Mutants of a minibinder against a PqqD family protein

The target was a PqqD family protein from unclassified Acidobacteriota.

Target sequence: MSAPAPVFWQKNPALAWREIDGETIIISPNDSVMHELNDTGSFLWKNIDGRKSAAELAELLVENYEVTPDIALSDTQALLEEMASRKLLVTVPATLGVSP

Starting binder: ENNSPFFVEGSEGARARQEILKKMMKKLKKAKTKEEVDKVAKKFSKEVKELAKRLGKNFERIGLGFVLAAKDLAEAELQ

The predicted pose of the binder on its target:
Amino acid sequence: MSAPAPVFWQKNPALAWREIDGETIIISPNDSVMHELNDTGSFLWKNIDGRKSAAELAELLVENYEVTPDIALSDTQALLEEMASRKLLVTVPATLGVSP
Amino acid sequence: ENNSPFFVEGSEGARARQEILKKMMKKLKKAKTKEEVDKVAKKFSKEVKELAKRLGKNFERIGLGFVLAAKDLAEAELQ
């Protein structure tokens, strides 16, 4: 067993969000800001469930879009960082058992 | 570090939705009952539909979705 290196991401439970025609809207109650994701961002948002690393999410992009693995990984990492900076995500500890 | 090729922003529709959301959230923070929340949601659904006559059906679909999401948040706060 390797050292637990990967960070798992989950949606911030304080948000409200809805999927509309393949796009996603997200409302943050703290700052009353709407965040709107396009089709690709919505696909990744749908798959963020606290059990997937950035690499696993990037593999889903490769399987569902015409994108190379290198681009999928860099885009996925950039998206996760952007979502985190907007407080749309929280990190999950390396061991499950702590609820936010 | 790019400006987020996954987020939709900068269009007239996106800016209009942001302005409506800010107004709606201010009124929702004052709502103390489910009936008041419903009234706010109906008011802003109508505003979205009026603007959609100029901004199009995509604006309407996304706009009504955010009104419902904001309503859900406000109802959760009442519990």
């Amino acid at each position: 067993m390797s050292a637990p290196a990967p960070v798992f991401w989950q949606k911030n439970p304080a948000l409200a969000w809805r999927e509309i025609d393949g796009e996603t809207i997200i409302i943050s109650p703290n700052d009353s800001v709407m965040h709107e994701l396009n089709d690709t961002g919505s696909f990744l948002w749908k798959n963020i469930d606290g059990r997937k690393s950035a690499a696993e999410l990037a593999e889903l992009l490769v399987e569902n879009y015409e994108v190379t693995p290198d681009i999928a990984l860099s885009d996925t990492q950039a998206l996760l960082e952007e979502m985190a900076s907007r407080k749309l995500l929280v990190t999950v500890p390396a061991t499950l058992g702590v609820s936010p | 570090e790019n400006n987020s090729p996954f987020f939709v922003e900068g269009s007239e529709g996106a800016r209009a939705r942001q302005e409506i959301l800010k107004k709606m959230m201010k009124k929702l923070k004052k709502a103390k009952t489910k009936e008041e929340v419903d009234k706010v949601a109906k008011k802003f659904s109508k505003e979205v539909k009026e603007l959609a006559k100029r901004l199009g059906k995509n604006f309407e679909r996304i706009g009504l979705g955010f009104v419902l999401a904001a309503k859900d948040l406000a109802e959760a706060e009442l519990q």

All structures and binding changes described here were predicted by computation, and none was measured.

The first mutant combined Q18L and L21R in the binder's first helix, for a large predicted loss. Binder Q18 had hydrogen-bonded to the backbone of target M34, and binder L21 had rested against target I27, V33 and M34. The mutant could not be placed reliably, but removing a hydrogen bond and bringing a charge to a nonpolar patch were both plausible costs.

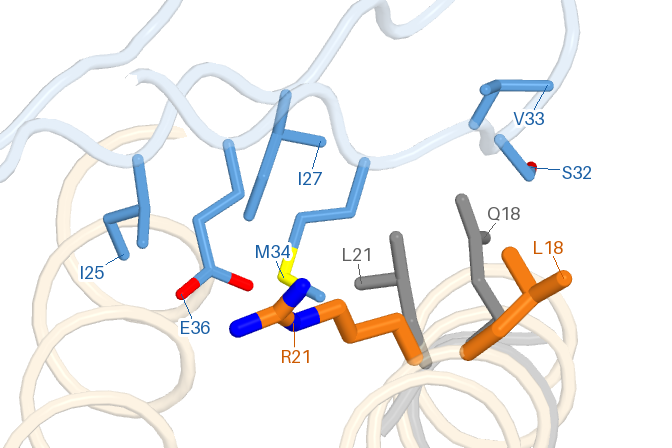
L21R and Q18L laid onto the earlier pose, with old side chains gray, new ones orange and target residues, including I27, V33 and M34, blue. Each close-up shows one of several predicted models, with close polar atoms joined by dashes; the text counts only contacts that most of the models share.

F7V and V8I in the binder's N-terminal loop, with A69F in its third helix, were computed to be strongly favorable. Binder A69 had reached target R18 and I27, whereas F69 also covered target A16, W17 and I25. Binder I8 kept the backbone hydrogen bond to target E36 and added target E23 and L37. The larger side chains probably outweighed the close contacts lost by binder V7 and the broken salt bridge from binder E9 to target R86. This mutant became the working design.

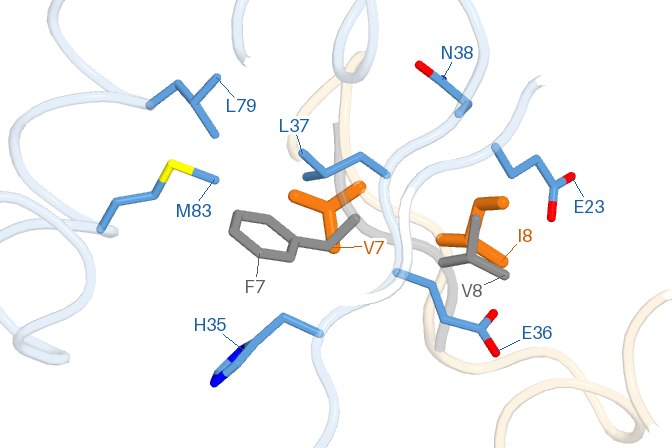
F7V and V8I beside target E23, E36, L37, N38 and L79.

P5L, I62S and F66S were expected to hurt badly. In the loop, binder P5 had met target N38 and D75. On the third helix, binder F66 had covered target I25 and M34, while binder I62 made only glancing contact. No dependable complex emerged, so the loss of proline's rigidity and of nonpolar surface remained only possible causes.

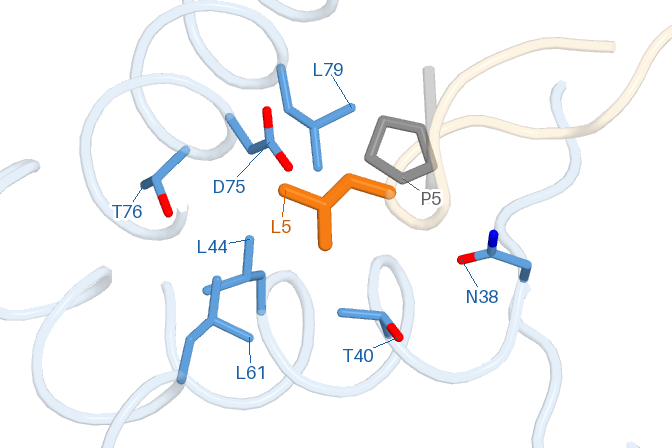
P5L near target N38, T40, D75 and L79.

N58Q, L68Q and F69Q, all on the third helix, gave a large predicted loss. Binder positions 58 and 68 stayed at the fringe. Binder Q69 hydrogen-bonded to the backbone of target W17 but let go of target R18 and I25, and binder D72 lost its salt bridge to target R18. A polar bond seemed a poor exchange for the ring's broad coverage.

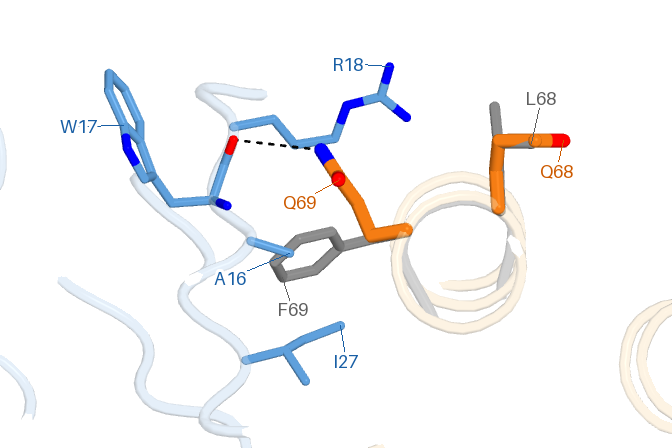
F69Q and L68Q by target A16, W17, R18 and I27, with the old binder laid onto the new pose.

Pairing Q18L with F66W was computed to be unfavorable. Binder L18 still touched target M34, but leucine's side chain could not bond to its backbone. Binder W66 left target M34 for target R18, I20 and E23, and the pose shifted, rearranging the loop's hydrogen bonds to target N38. The new contacts apparently did not repay those lost.

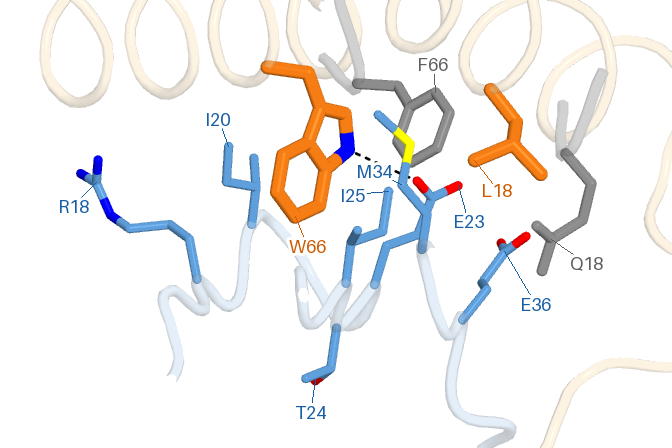
F66W and Q18L among target R18, I20, E23, I25 and M34.

The loop mutations V7F and I8A brought a predicted loss. Binder F7 regained contact with target E82, R86 and L88, while binder A8 kept its backbone bond but no longer reached target E23 or L37. Binder Q18 also lost its hydrogen bond to target M34. Shrinking position 8 may have cost more than the ring supplied.

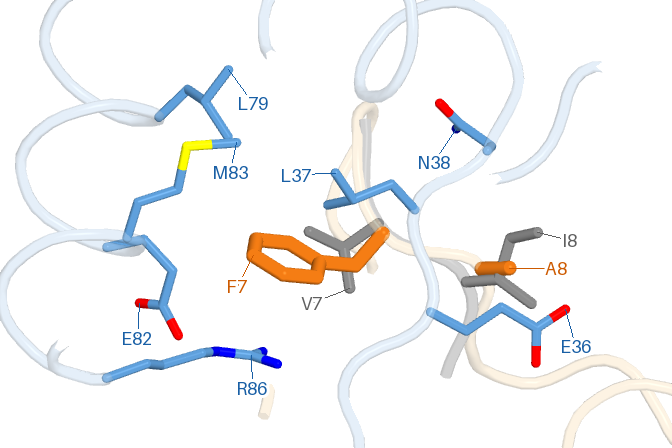
V7F and I8A next to target E36, L37, L79, E82 and R86.

R17V with F66W was computed to be strongly unfavorable. Binder R17, on the first helix, had formed a salt bridge with target E36 that valine could not make, and tryptophan added bulk where the binder met target I25 and M34. Either could have mattered, but the mutant's placement was too uncertain to show new contacts.

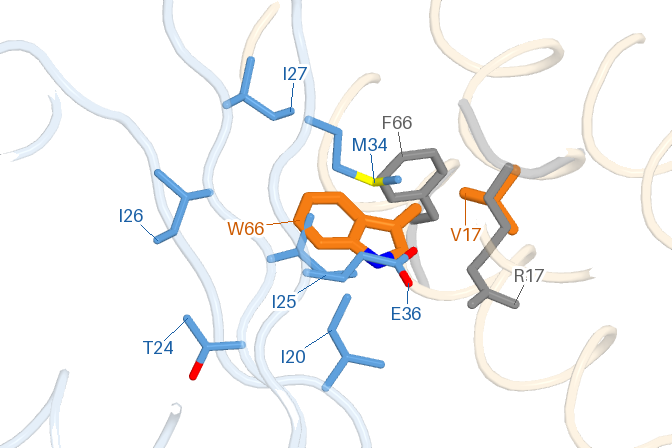
F66W and R17V laid onto the earlier pose, near target I25, M34 and E36.

E1N and L21F together were expected to help. Binder position 1 had no lasting contact before or after. Binder F21 kept leucine's contacts with target I27 and M34 and extended to target S32 and V33, while binder L73 settled against target I27. Fuller coverage of this largely nonpolar strand surface was the likelier explanation. Both mutations entered the working design.

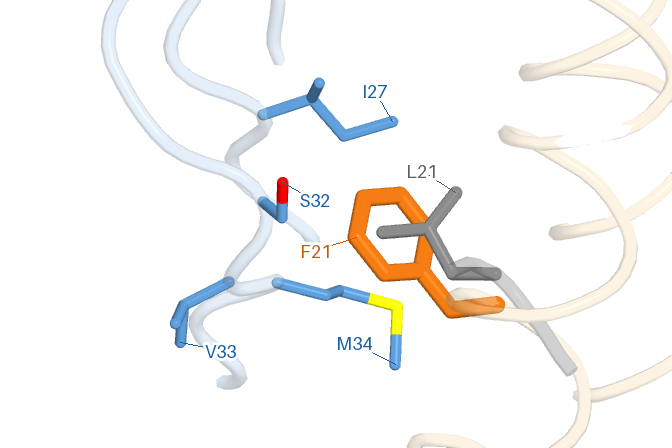
L21F against target I27, S32, V33 and M34.

F21Y and F66R produced a large predicted loss. Binder Y21 gave up target S32 and V33. Binder R66 stayed on target I25 and M34 and gained salt bridges to target E23 and E36, while the loop's bonds rearranged. Placing a hydroxyl and a charge against nonpolar surface probably cost more than the salt bridges returned.

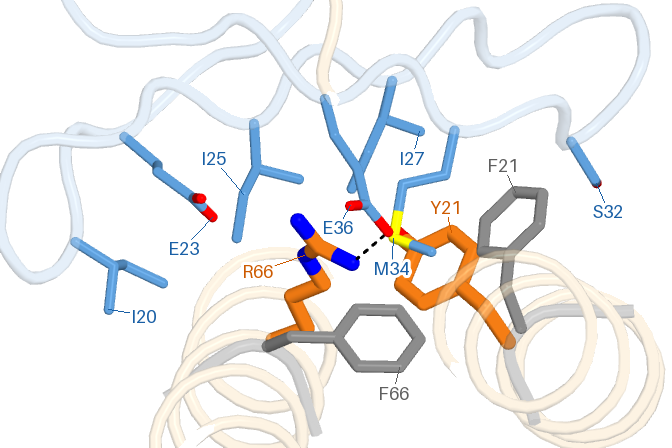
F66R and F21Y with target E23, I25, I27, M34 and E36.

F6L with F21V was expected to hurt considerably. In the loop, binder F6 had nestled among target T40, G41, L44, L61, D75 and L79. Leucine no longer reached target L61, and its backbone bond moved from target N38 to G41. Binder V21 retained only target M34. Both smaller side chains appeared to underfill their sites.

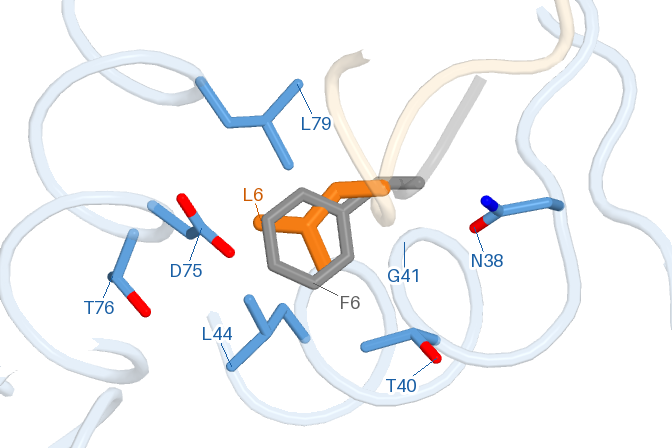
F6L among target N38, T40, G41, L44, D75 and L79.

The combination of S4L, F6W and Q18M was computed to be strongly unfavorable. Binder L4 gained contact with target T40 and D75, but of the residues that had surrounded phenylalanine's ring, binder W6 kept only target L79, suggesting that it was too large to fit. Binder M18 also lacked glutamine's hydrogen bond to target M34.

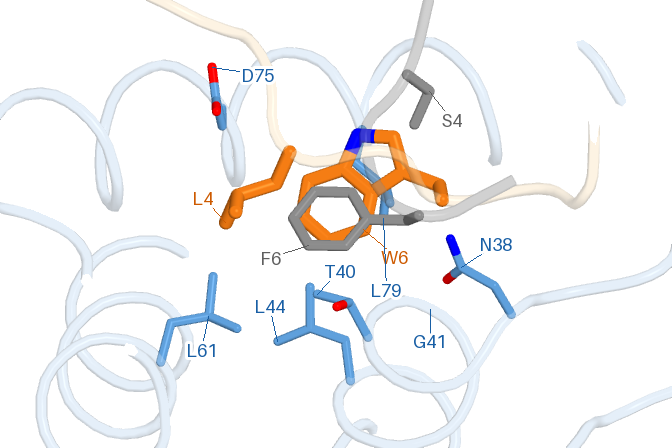
F6W and S4L near target T40, L44, L61, D75 and L79.

I8M and I62Y led to a predicted loss. Binder M8 preserved the backbone bond to target E36 but lost target L37. Binder Y62, where isoleucine had been peripheral, lay against target I20 and I25 and hydrogen-bonded to target E36. A branched side chain may have better suited the strand-like pairing at position 8, but the contacts did not clearly explain the result.

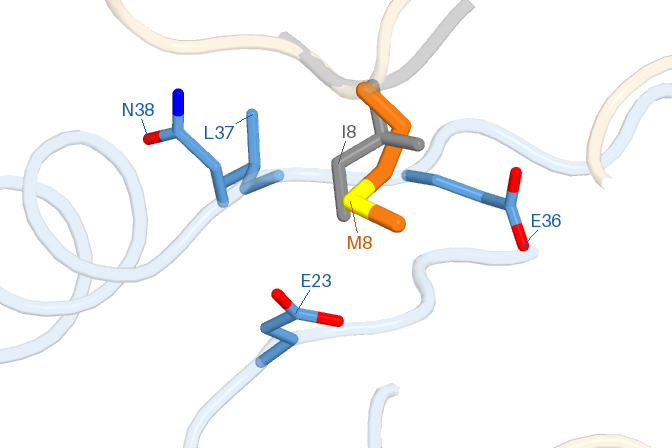
I8M beside target E23, E36, L37 and N38.

For F6H, Q18I and F69I, the predicted loss was large. The more polar binder H6 left the pocket around target L44 and L79 and engaged target N38 instead. Binder I18 lost the hydrogen bond to target M34, and binder I69 fell short of target A16. Each mutation removed something, so none could be singled out.

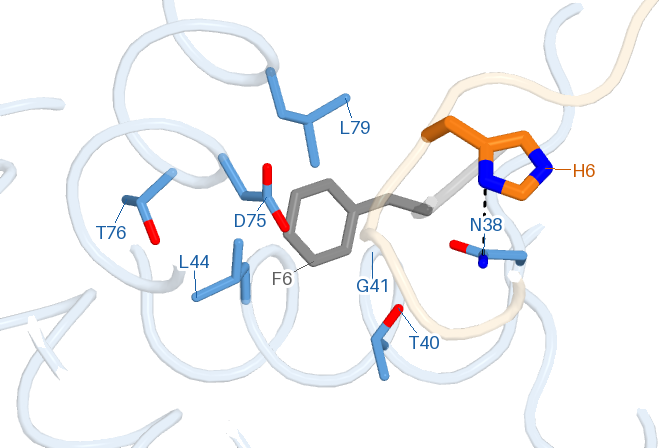
F6H with target N38, T40, L44 and L79.

R17E and D72E were expected to hurt severely. Binder E72, on the third helix, maintained the salt bridge to target R18. Binder E17, however, put a negative charge beside target E36, formerly arginine's partner. Turning attraction into repulsion was the likely cause, although the loop's contacts also changed.

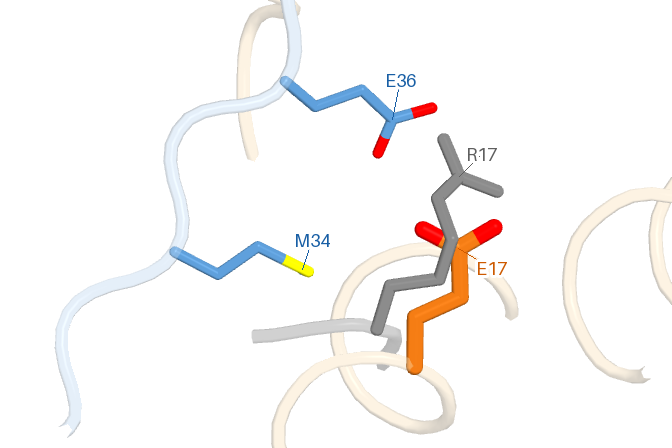
R17E near target M34 and E36.

V7F with F66L gave a predicted gain. Where valine had only brushed the surface, binder F7 fitted among target H35, L37, L79, E82, M83, R86 and L88, and binder E9 recovered its salt bridge to target R86. Binder L66 still covered target I25 and M34. Unlike the earlier V7F mutant, this one retained binder I8, suggesting that filling both loop sites paid off, though the share due to F66L was unknown. Both mutations joined the working design.

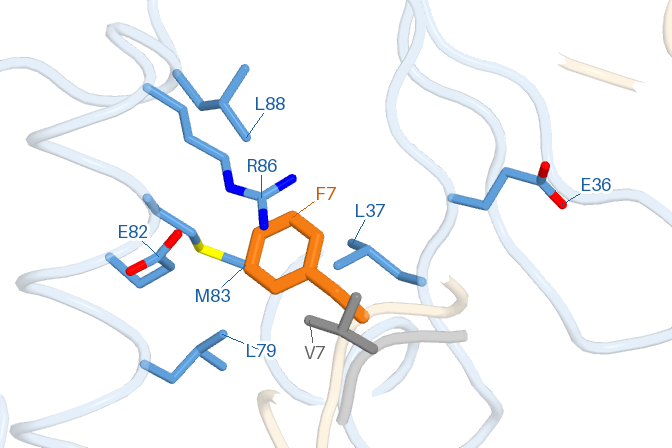
V7F among target L37, L79, E82, M83, R86 and L88.

A14R, L64K and A76E were computed to be unfavorable. On the first helix, binder A14 had just grazed target E36, whereas arginine lay against it and hydrogen-bonded to the backbone of target M34. Binder R17 lost its close packing with target E36, hinting at competition. Binder positions 64 and 76, on the third helix, still had no stable contact, and the cause remained unclear.

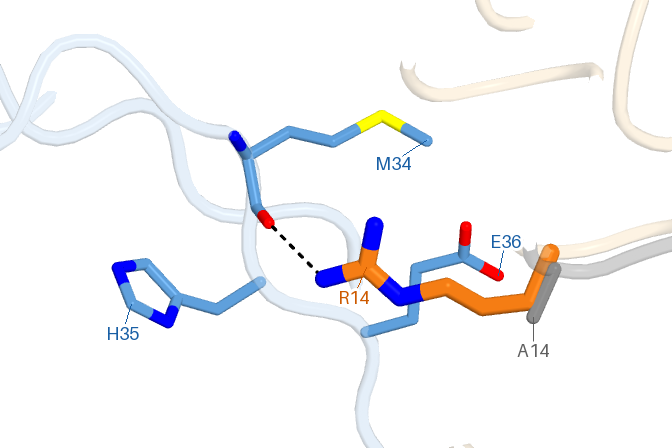
A14R beside target M34, H35 and E36.

R61V, L68Q and F69S on the third helix were expected to hurt. Binder V61 could not keep arginine's salt bridge to target D21, and binder S69 replaced the ring's broad coverage with a hydrogen bond to target R18. Binder Q68 drew closer to target R18, apparently without making up the difference.

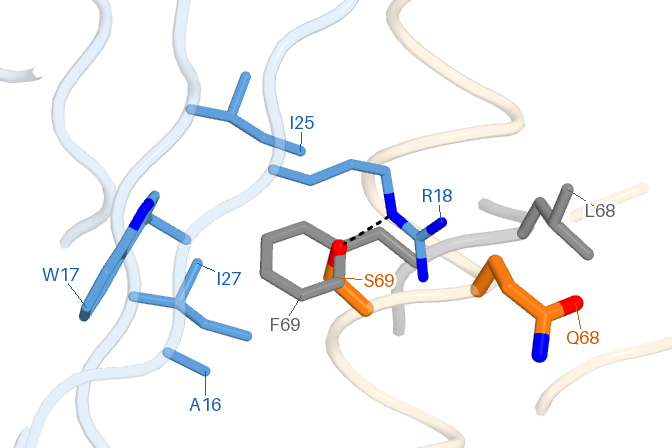
F69S and L68Q near target A16, W17, R18, I25 and I27.

The best design overall carried E1N, V8I, L21F, F66L and A69F, with position 7 back at its starting phenylalanine. It showed a large predicted gain over the start, and its interface was modelled with confidence.

Final binder: NNNSPFFIEGSEGARARQEIFKKMMKKLKKAKTKEEVDKVAKKFSKEVKELAKRLGKNFERIGLGLVLFAKDLAEAELQ

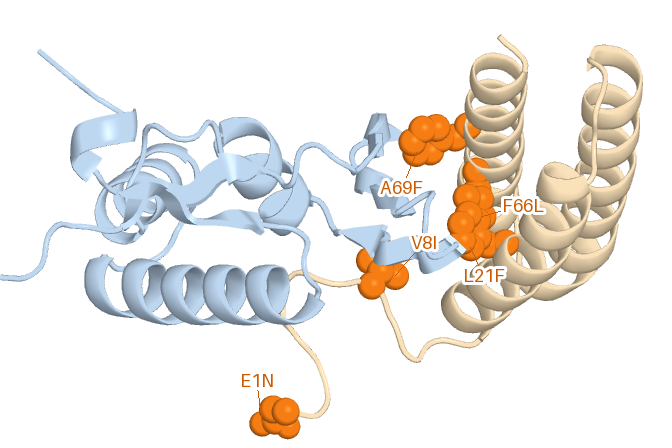
The final complex, with the target pale blue, the binder pale orange and side chains that differ from the start as orange spheres.

Against this target, the predictions favored a binder loop that paired its backbone with target E36 and N38. That loop set F6 near target L44 and L79, F7 between target L37 and the helix bearing E82 and R86, and the branched I8 along target E36 and L37. From the binder's helices, they favored nonpolar coverage of the target's strands: F21 over target I27 and M34, F69 across target A16 to R18, and leucine or phenylalanine at position 66 over target I25 and M34. Around these, the preferred design kept binder Q18 bonded to the backbone of target M34, and binder E9, R17, R61 and D72 paired with target R86, E36, D21 and R18, respectively.

Because mutations always came in groups, each single-position preference was an inference. With that caution, the predictions argued against resizing binder F6 or making it polar, shrinking positions 8, 21 or 69, placing polar groups at 21, 66 or 69, using tryptophan at 66, and giving up the polar partnerships of binder R17 and Q18. Mutants that gained hydrogen bonds or salt bridges while sacrificing nonpolar fit were repeatedly computed to be unfavorable.